User: The target is the FeS cluster biogenesis domain-containing protein from Priestia koreensis.

Target sequence: MMKVTERAANYVQALHQELGEEGFLRIRIKSECCNQYQYSFSLALSPQDGDVTEEISGITVLVNQADWRYMKDIKVDVVDGEFIVHNPHPLLSL

Starting minibinder: SSMSSKERLLEIIDFAMSVYEEEGLEEAYSQLKIAREEVLSKDDIKAAIRRIAKRAFADKGPLKPPNGKPKSAIDILKELASILREVREAENQ

Modelled complex:
Amino acid sequence: MMKVTERAANYVQALHQELGEEGFLRIRIKSECCNQYQYSFSLALSPQDGDVTEEISGITVLVNQADWRYMKDIKVDVVDGEFIVHNPHPLLSL
Amino acid sequence: SSMSSKERLLEIIDFAMSVYEEEGLEEAYSQLKIAREEVLSKDDIKAAIRRIAKRAFADKGPLKPPNGKPKSAIDILKELASILREVREAENQ
């Protein structure tokens, strides 16, 4: 089950409120590096076809269905304005 | 001593225009160009920020300049929100 810390949810909600837009946190797998996934984050205005939509800690998270299998158990945090992801199922590319 | 809100906004716009021109993202580039005119010709910083937050940076991956570090679009949106707050506070002084 995906988790979003209260710090991360508050950060995202504050950003949406400042910009005057209701929106979504989109998370993508950017690449594989050093036996780990690399993640990217964006603010989306709407879901796209093929999105998995998750309501977590008062925010809505979007993940492409093709990536969901690898991301369904991640924990998302924000520390010092930076997103931090913990994935209990790290990719080990040997 | 520090850069004005207008100067910081123009720096963001010019950075993103150069990246999106190189990547061929014509619609986002066009919205940045319009926002640049809103800042320079109309001094309408709030309208420019709202335009580009929605039409240039929402739902975008990182901006990758050819000779520099990538910058995430969400970090840019954070910076835009900070500028918008400063402008609103200055109007209430």

Reply: Every structure and every effect on binding described here comes from computation, not from an experiment.

User: How does p.Lys78Met in the binder affect the favourability of binding?

Reply: It is predicted to go up. Lys78, in the binder's helix 4, lies against target Tyr11. Methionine keeps that contact and also reaches target Leu15, though binder Asp59 loses its salt bridge to target Arg26. An uncharged side chain probably suits this hydrophobic patch better. The change is kept.

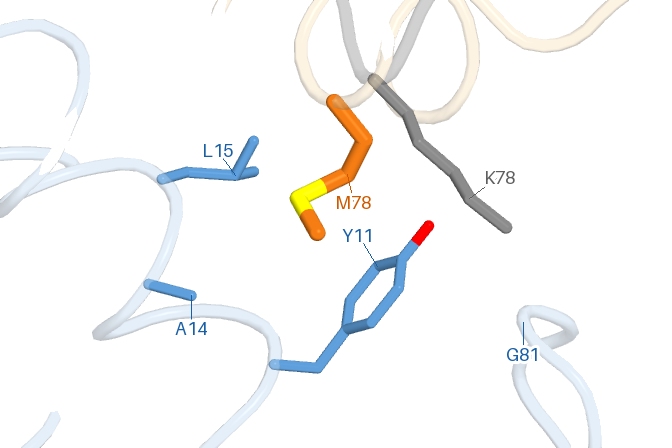
The p.Lys78Met change near target Tyr11, Ala14, Leu15 and Gly81, with the old side chain gray, the new one orange and target residues blue. These views use one predicted model apiece and draw its polar contacts as dashes; a bond that most other predictions lack is treated as absent in the text.

User: Could p.Lys54Pro, p.Leu84Thr and p.Arg88Trp together cost the binder some grip?

Reply: Yes, the modelled grip loosens, and the binder sits differently. Lys54 in helix 3 rests against target Glu21 and Leu45, whereas proline makes a backbone hydrogen bond to target Ser42. In helix 4, position 84 goes from grazing target Glu18 and Leu19 to grazing Glu22, Leu43 and Leu45. Trp88 trades arginine's hydrogen bond to the target Glu18 backbone for contact with Glu22 and Leu45. No single change can be blamed, and none is kept.

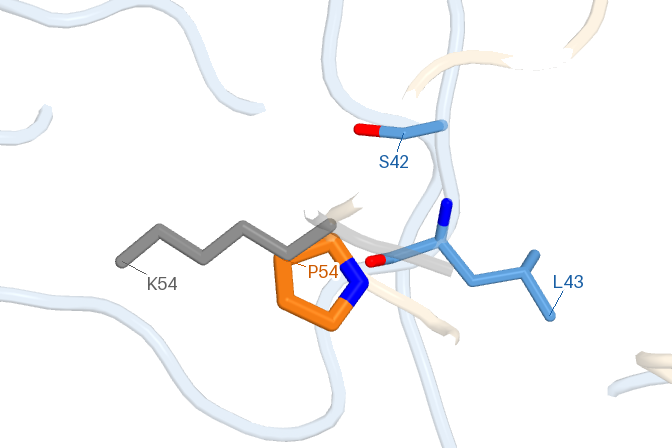
The p.Lys54Pro change beside target Ser42 and Leu43, with the old binder laid onto the new pose.

User: Which way does p.Met78Ala shift affinity?

Reply: Neither way; predicted affinity is about the same. Alanine only brushes target Tyr11 and Leu15, which methionine contacts fully. That suggests the earlier gain owes more to removing lysine than to adding contact. Met78 stays for now.

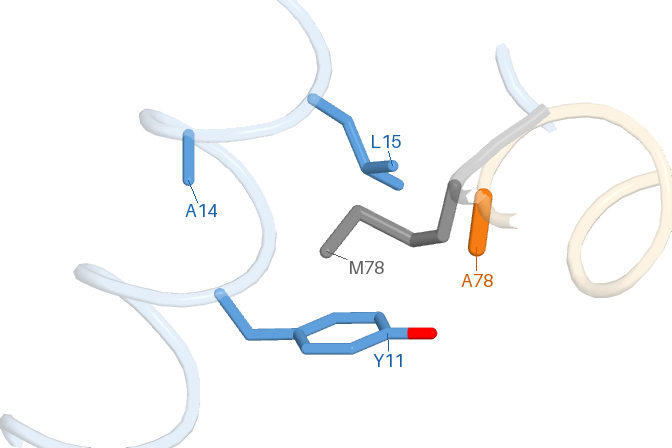
The p.Met78Ala change beside target Tyr11, Ala14 and Leu15.

User: Is p.Leu80Tyr expected to enhance or reduce affinity?

Reply: It is expected to reduce it sharply. Leu80 in helix 4 makes only glancing contact with target Leu19, yet with tyrosine the binder has no reliable placement on the target. The contacts don't explain this; perhaps the larger ring disturbs the binder's own fold. Leucine stays.

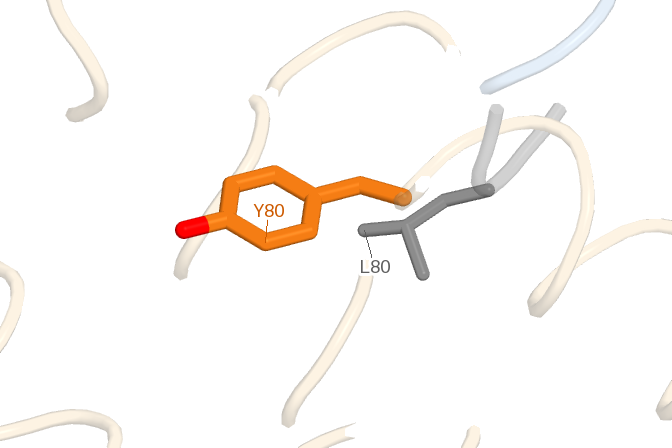
The p.Leu80Tyr change, with no target residue close enough to draw.

User: By your best estimate, do p.Ala28Lys, p.Pro62Glu and p.Met78Ala together strengthen, weaken or preserve binding?

Reply: They strengthen it greatly, by this computed estimate. In the binder's loop, Pro62 has no lasting contact with the target, while Glu62 forms a salt bridge with target Lys30. Position 28, in helix 2, makes no consistent contact either way. Ala78 again only skims target Tyr11 and Leu15, and binder Ile74 loses contact with target Phe41.

Since p.Met78Ala alone is neutral, the new charge pair is the likeliest explanation, but its effect is not separated from that of Lys28. All three changes enter the best design so far.

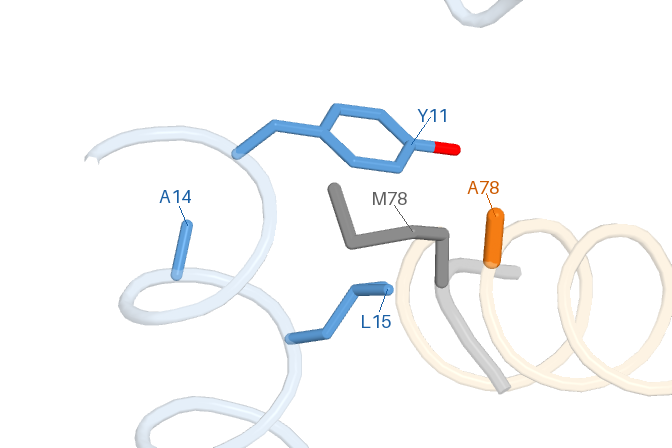
The p.Met78Ala change in this combination, with target Tyr11, Ala14 and Leu15.

User: What does p.Asp75Leu do to the favourability of binding?

Reply: It is essentially unaffected in the prediction. Asp75 in helix 4 just reaches target Gly81, and leucine settles more closely against it. Glycine has no side chain to bury, which may be why the closer contact brings little. Asp75 stays.

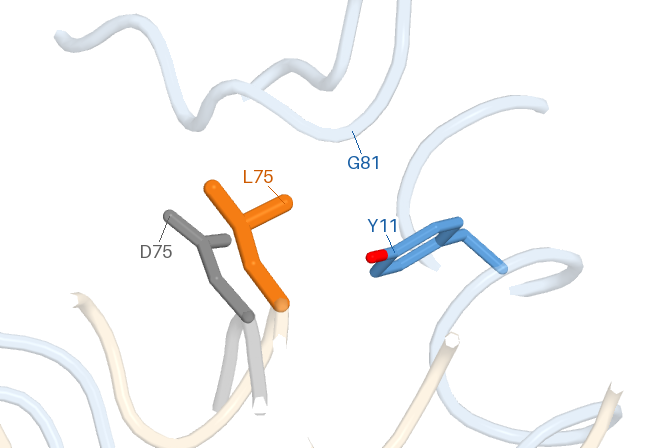
The p.Asp75Leu change near target Tyr11 and Gly81.

User: Could p.Lys54Ile with p.Leu84Tyr loosen the grip?

Reply: Yes, the predicted grip loosens. Ile54 keeps lysine's contact with target Glu21 and adds Leu45, and Tyr84 leans on target Glu18, which leucine only grazes. Binder Arg50 gains contact with target Leu19 and a hydrogen bond to the Glu18 backbone, while binder Arg88 loses its own bond to that backbone. Binder Ala78 also meets target Tyr11.

The added contacts don't account for the decline. Possibly these acidic target residues are poorly served by uncharged, bulky neighbours. Neither change is kept.

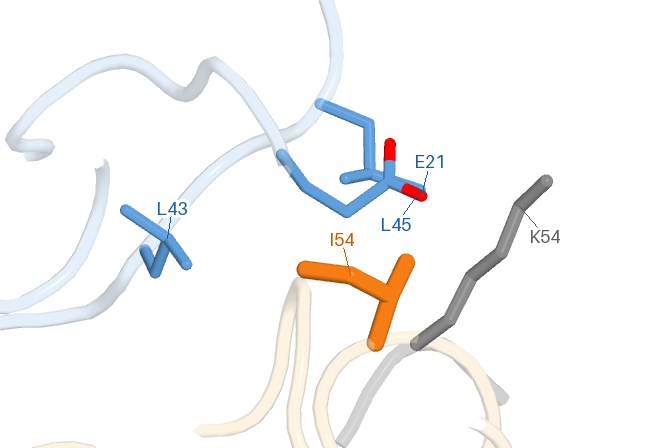
The p.Lys54Ile change beside target Glu21, Leu43 and Leu45.

User: In which direction do p.Asp59Phe, p.Leu77Ala and p.Ser82Val move affinity?

Reply: Downward; predicted affinity drops steeply. Asp59, in the binder's loop, lies against target Ala44 and hydrogen-bonds to the backbone of Leu43 and Leu45. Phenylalanine loses all this and merely brushes target Arg28. In helix 4, Ala77 keeps leucine's contact with target Leu43 but loses Leu19, and position 82 stays out of regular contact.

Binder Ala73 and Ile74 gain contacts with target Ser42 and Phe41 respectively, while binder Ala58 loses target Leu45. Dislodging the loop is a plausible cause, though the smaller residue at 77 may contribute. The set is dropped.

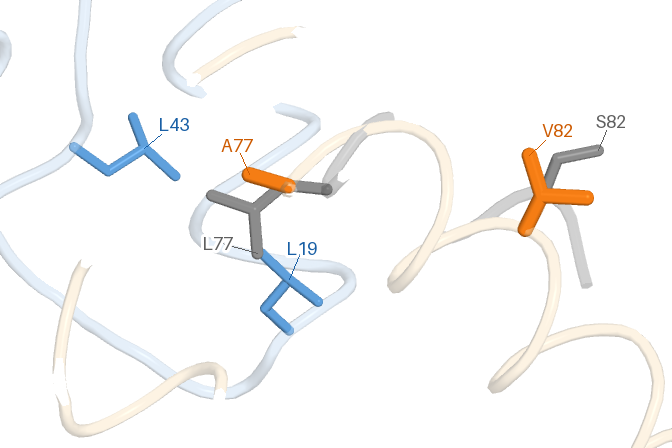
The p.Leu77Ala and p.Ser82Val changes, with target Leu19 and Leu43.

User: Should p.Leu80Lys be affinity-enhancing or affinity-reducing?

Reply: It is expected to be strongly reducing. Leucine's light touch on target Leu19 gives way to a complex that cannot be modelled with confidence. With both tyrosine and lysine poorly tolerated, Leu80 may help hold the binder in shape, a role its target contacts would not reveal. It stays.

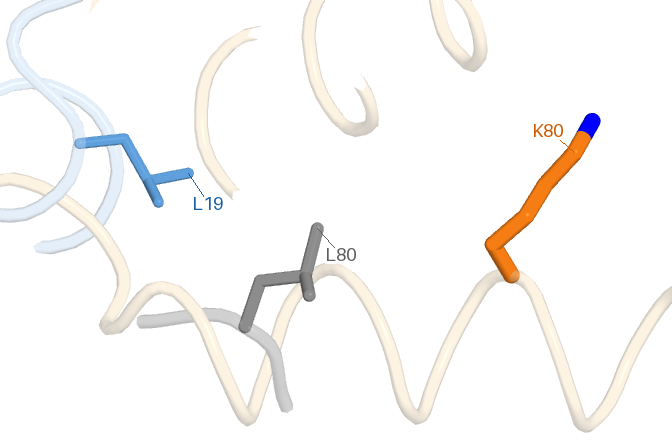
The p.Leu80Lys change near target Leu19, with the variant laid onto the earlier design's pose.

User: Would you estimate that p.Lys60Tyr strengthens, weakens or preserves binding?

Reply: It preserves it, by this prediction. Lys60 in the loop skims target Phe41 and Ser42, and tyrosine skims only Ser42, while binder Ile74 picks up contact with both. Neither side chain at 60 engages the target much, which fits the lack of effect. Lys60 is retained.

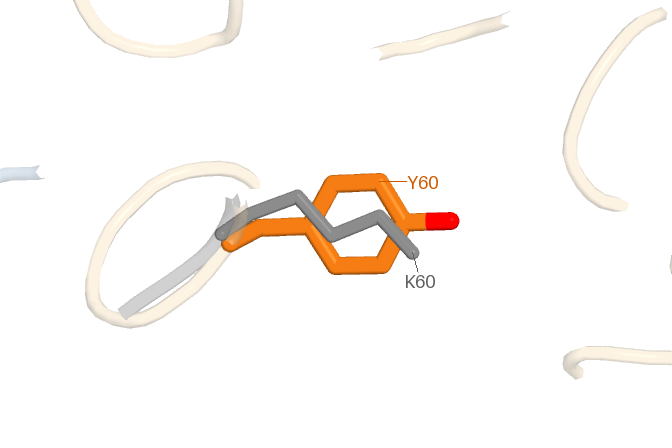
The p.Lys60Tyr change, with no target residue near enough to show.

User: How does the favourability of binding respond to p.Leu77Val?

Reply: The computed value hardly moves. Leucine sits against target Leu19 and Leu43, which the shorter valine only just reaches. Meanwhile binder Asp59 gains a salt bridge to target Arg26 and a backbone hydrogen bond with Arg28, losing its bond to Leu45, and binder Ile74 meets target Phe41. These shifts may offset the thinner packing. Leu77 remains.

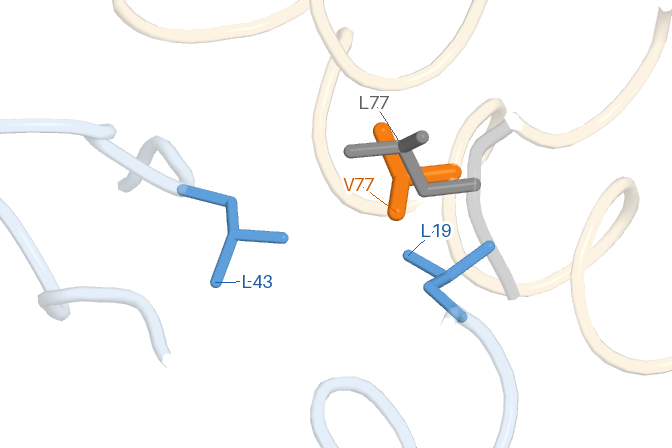
The p.Leu77Val change beside target Leu19 and Leu43.

User: Might p.Leu77Met with p.Arg85Gln cost some grip?

Reply: Yes, the grip is predicted to loosen. Methionine contacts target Leu19 and Leu43 just as leucine does. Further along helix 4, Arg85 forms a salt bridge with target Glu18, which neutral glutamine only grazes. The lost charge pair is the more likely cause, though the changes are not tested apart. The pair is set aside.

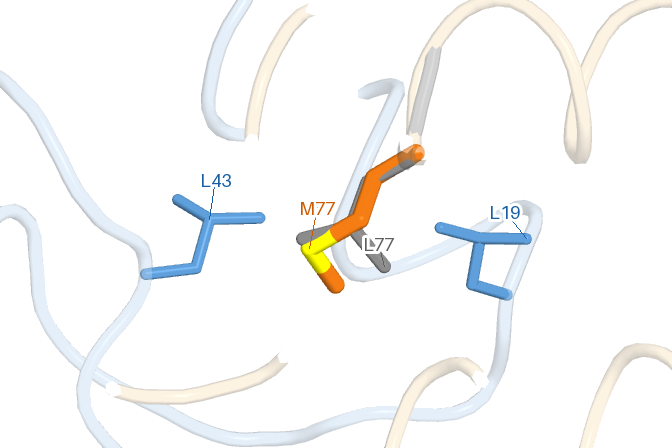
The p.Leu77Met change beside target Leu19 and Leu43.

User: Which way does affinity go with p.Arg50Lys, p.Lys54His and p.Ala58Val?

Reply: Downward, in the prediction. In helix 3, Lys50 brushes target Leu19, where arginine has no consistent contact here. His54 keeps the contact with target Glu21, adds a hydrogen bond to it and reaches Leu45. In the loop, Val58 adds target Leu43 to alanine's contact with Leu45. However, binder Arg85 loses its salt bridge to target Glu18, which may outweigh these additions. None is carried forward.

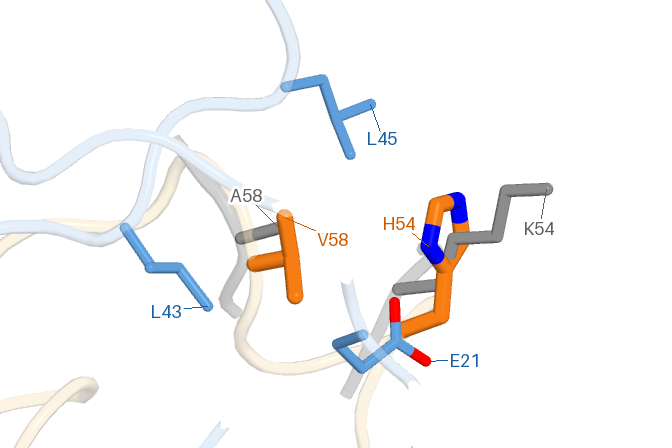
The p.Ala58Val and p.Lys54His changes beside target Glu21, Leu43 and Leu45.

User: Are p.Ala58Ser and p.Leu77Met together expected to enhance or reduce affinity?

Reply: They are expected to enhance it. Ser58 keeps alanine's contact with target Leu45 and adds hydrogen bonds to the backbone of Leu43 and Leu45. Binder Asp59 gives up its own bond to Leu45, but now lies against target Arg26, forms a salt bridge with it and hydrogen-bonds to Ser42. Met77 retains the contacts with target Leu19 and Leu43.

A small hydroxyl side chain can satisfy exposed backbone groups, so serine plausibly seats the loop better, although methionine may contribute. Both changes join the best design so far.

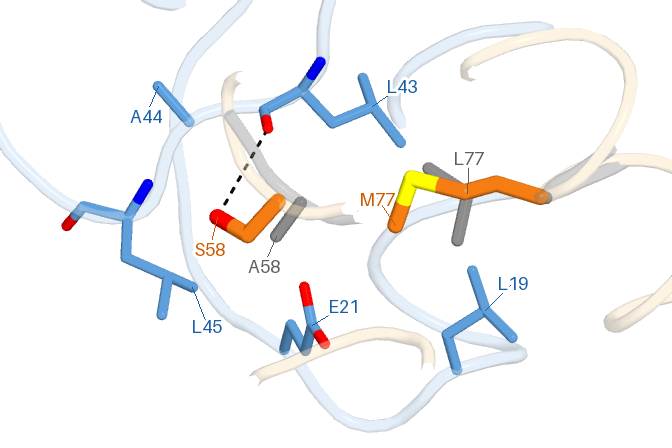
The p.Leu77Met and p.Ala58Ser changes with target Leu19, Glu21, Leu43, Ala44 and Leu45.

User: What is your estimate for p.Arg50Tyr with p.Asp59Gln: stronger, weaker or preserved binding?

Reply: Much weaker, by this computed estimate, with no dependable binding arrangement. Arg50 only grazes target Leu19 and Glu21. Asp59, by contrast, forms salt bridges with target Arg26 and Arg28, hydrogen-bonds to Ser42 and Gln48, and pairs its backbone with that of Leu43. Glutamine is longer and uncharged, so it probably cannot sustain this network, though Tyr50 may share the blame. Both are discarded.

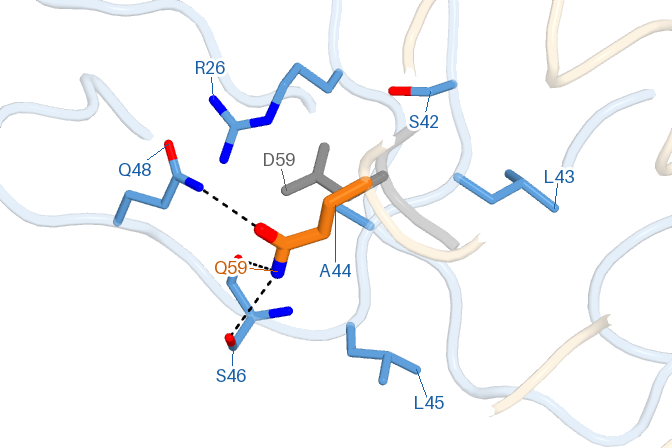
The p.Asp59Gln change with target Arg26, Ser42, Leu43, Ala44, Leu45, Ser46 and Gln48.

User: How is the favourability of binding affected by p.Asp59Tyr with p.Glu62Trp?

Reply: It is predicted to fall a long way, and the binder's position becomes uncertain. Asp59 pairs with target Arg26 and Arg28, and Glu62 with target Lys30. Bulky aromatics can form none of these salt bridges, which suggests that this basic strand needs acidic partners. The existing residues stay.

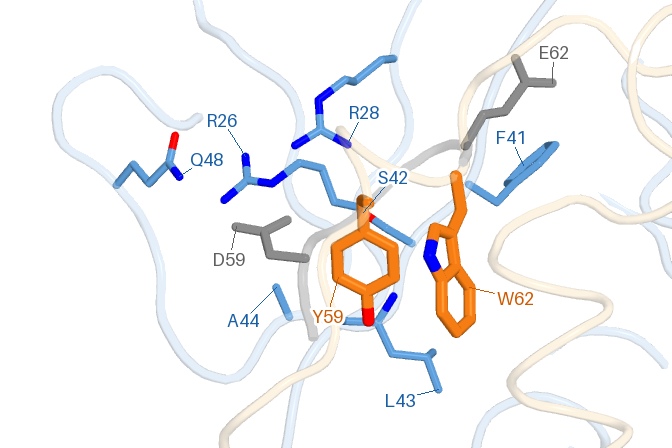
The p.Asp59Tyr and p.Glu62Trp changes with target Arg26, Arg28, Phe41 to Ala44 and Gln48, the variant laid onto the earlier design's pose.

User: Could p.Arg55Lys cost the binder any grip?

Reply: No, the modelled grip stays about as before. Neither side chain at this helix 3 position makes lasting contact with the target, and the charge is conserved. Arg55 stays.

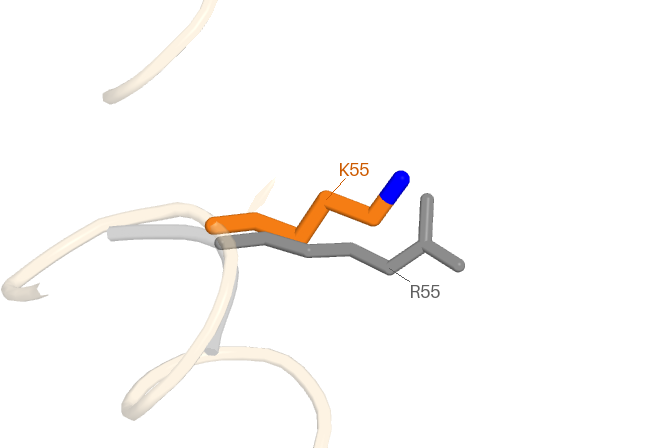
The p.Arg55Lys change, with no target residue within drawing range.

User: Which design is best overall, and what does this target want from a binder?

Reply: The best carries p.Ala28Lys, p.Ala58Ser, p.Pro62Glu, p.Leu77Met and p.Lys78Ala. It has a confidently modelled interface and is predicted to bind far better than the start.

Final sequence: SSMSSKERLLEIIDFAMSVYEEEGLEEKYSQLKIAREEVLSKDDIKAAIRRIAKRAFSDKGELKPPNGKPKSAIDIMAELASILREVREAENQ

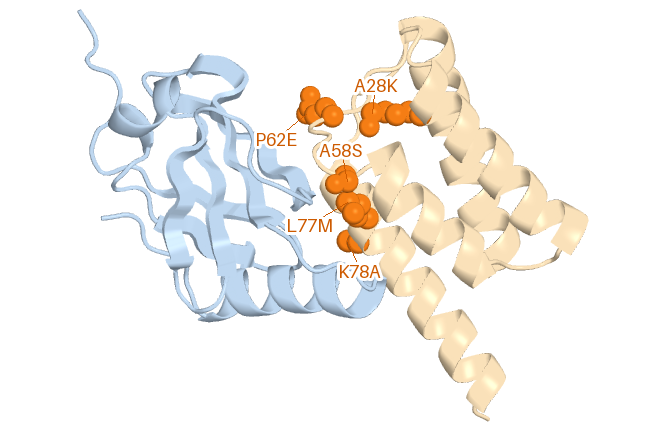
The whole final complex, with the target pale blue, the binder pale orange and side chains that differ from the start as orange spheres.

The predictions favor an acidic binder loop, with Asp59 facing target Arg26 and Arg28, and Glu62 facing target Lys30. Beside them, they favor a small hydrogen-bonding residue, Ser58, against the backbone of target Leu43 and Leu45.

They also favor nonpolar side chains over the target's Leu15, Leu19, Leu43 and Phe83, supplied by binder Ala53, Ile74, Met77 and Ala81. Position 77 tolerates some variation in size, and at 78 either methionine or alanine appears preferable to lysine. Target Glu18 seems to want a positive partner, Arg85 in earlier designs and Arg88 in the final one.

The predictions argue against putting tyrosine or lysine at binder position 80. Every design that replaces binder Asp59 or Lys54 also fares worse, though always alongside other changes. Extra contact alone, as with leucine at 75, brings no predicted gain.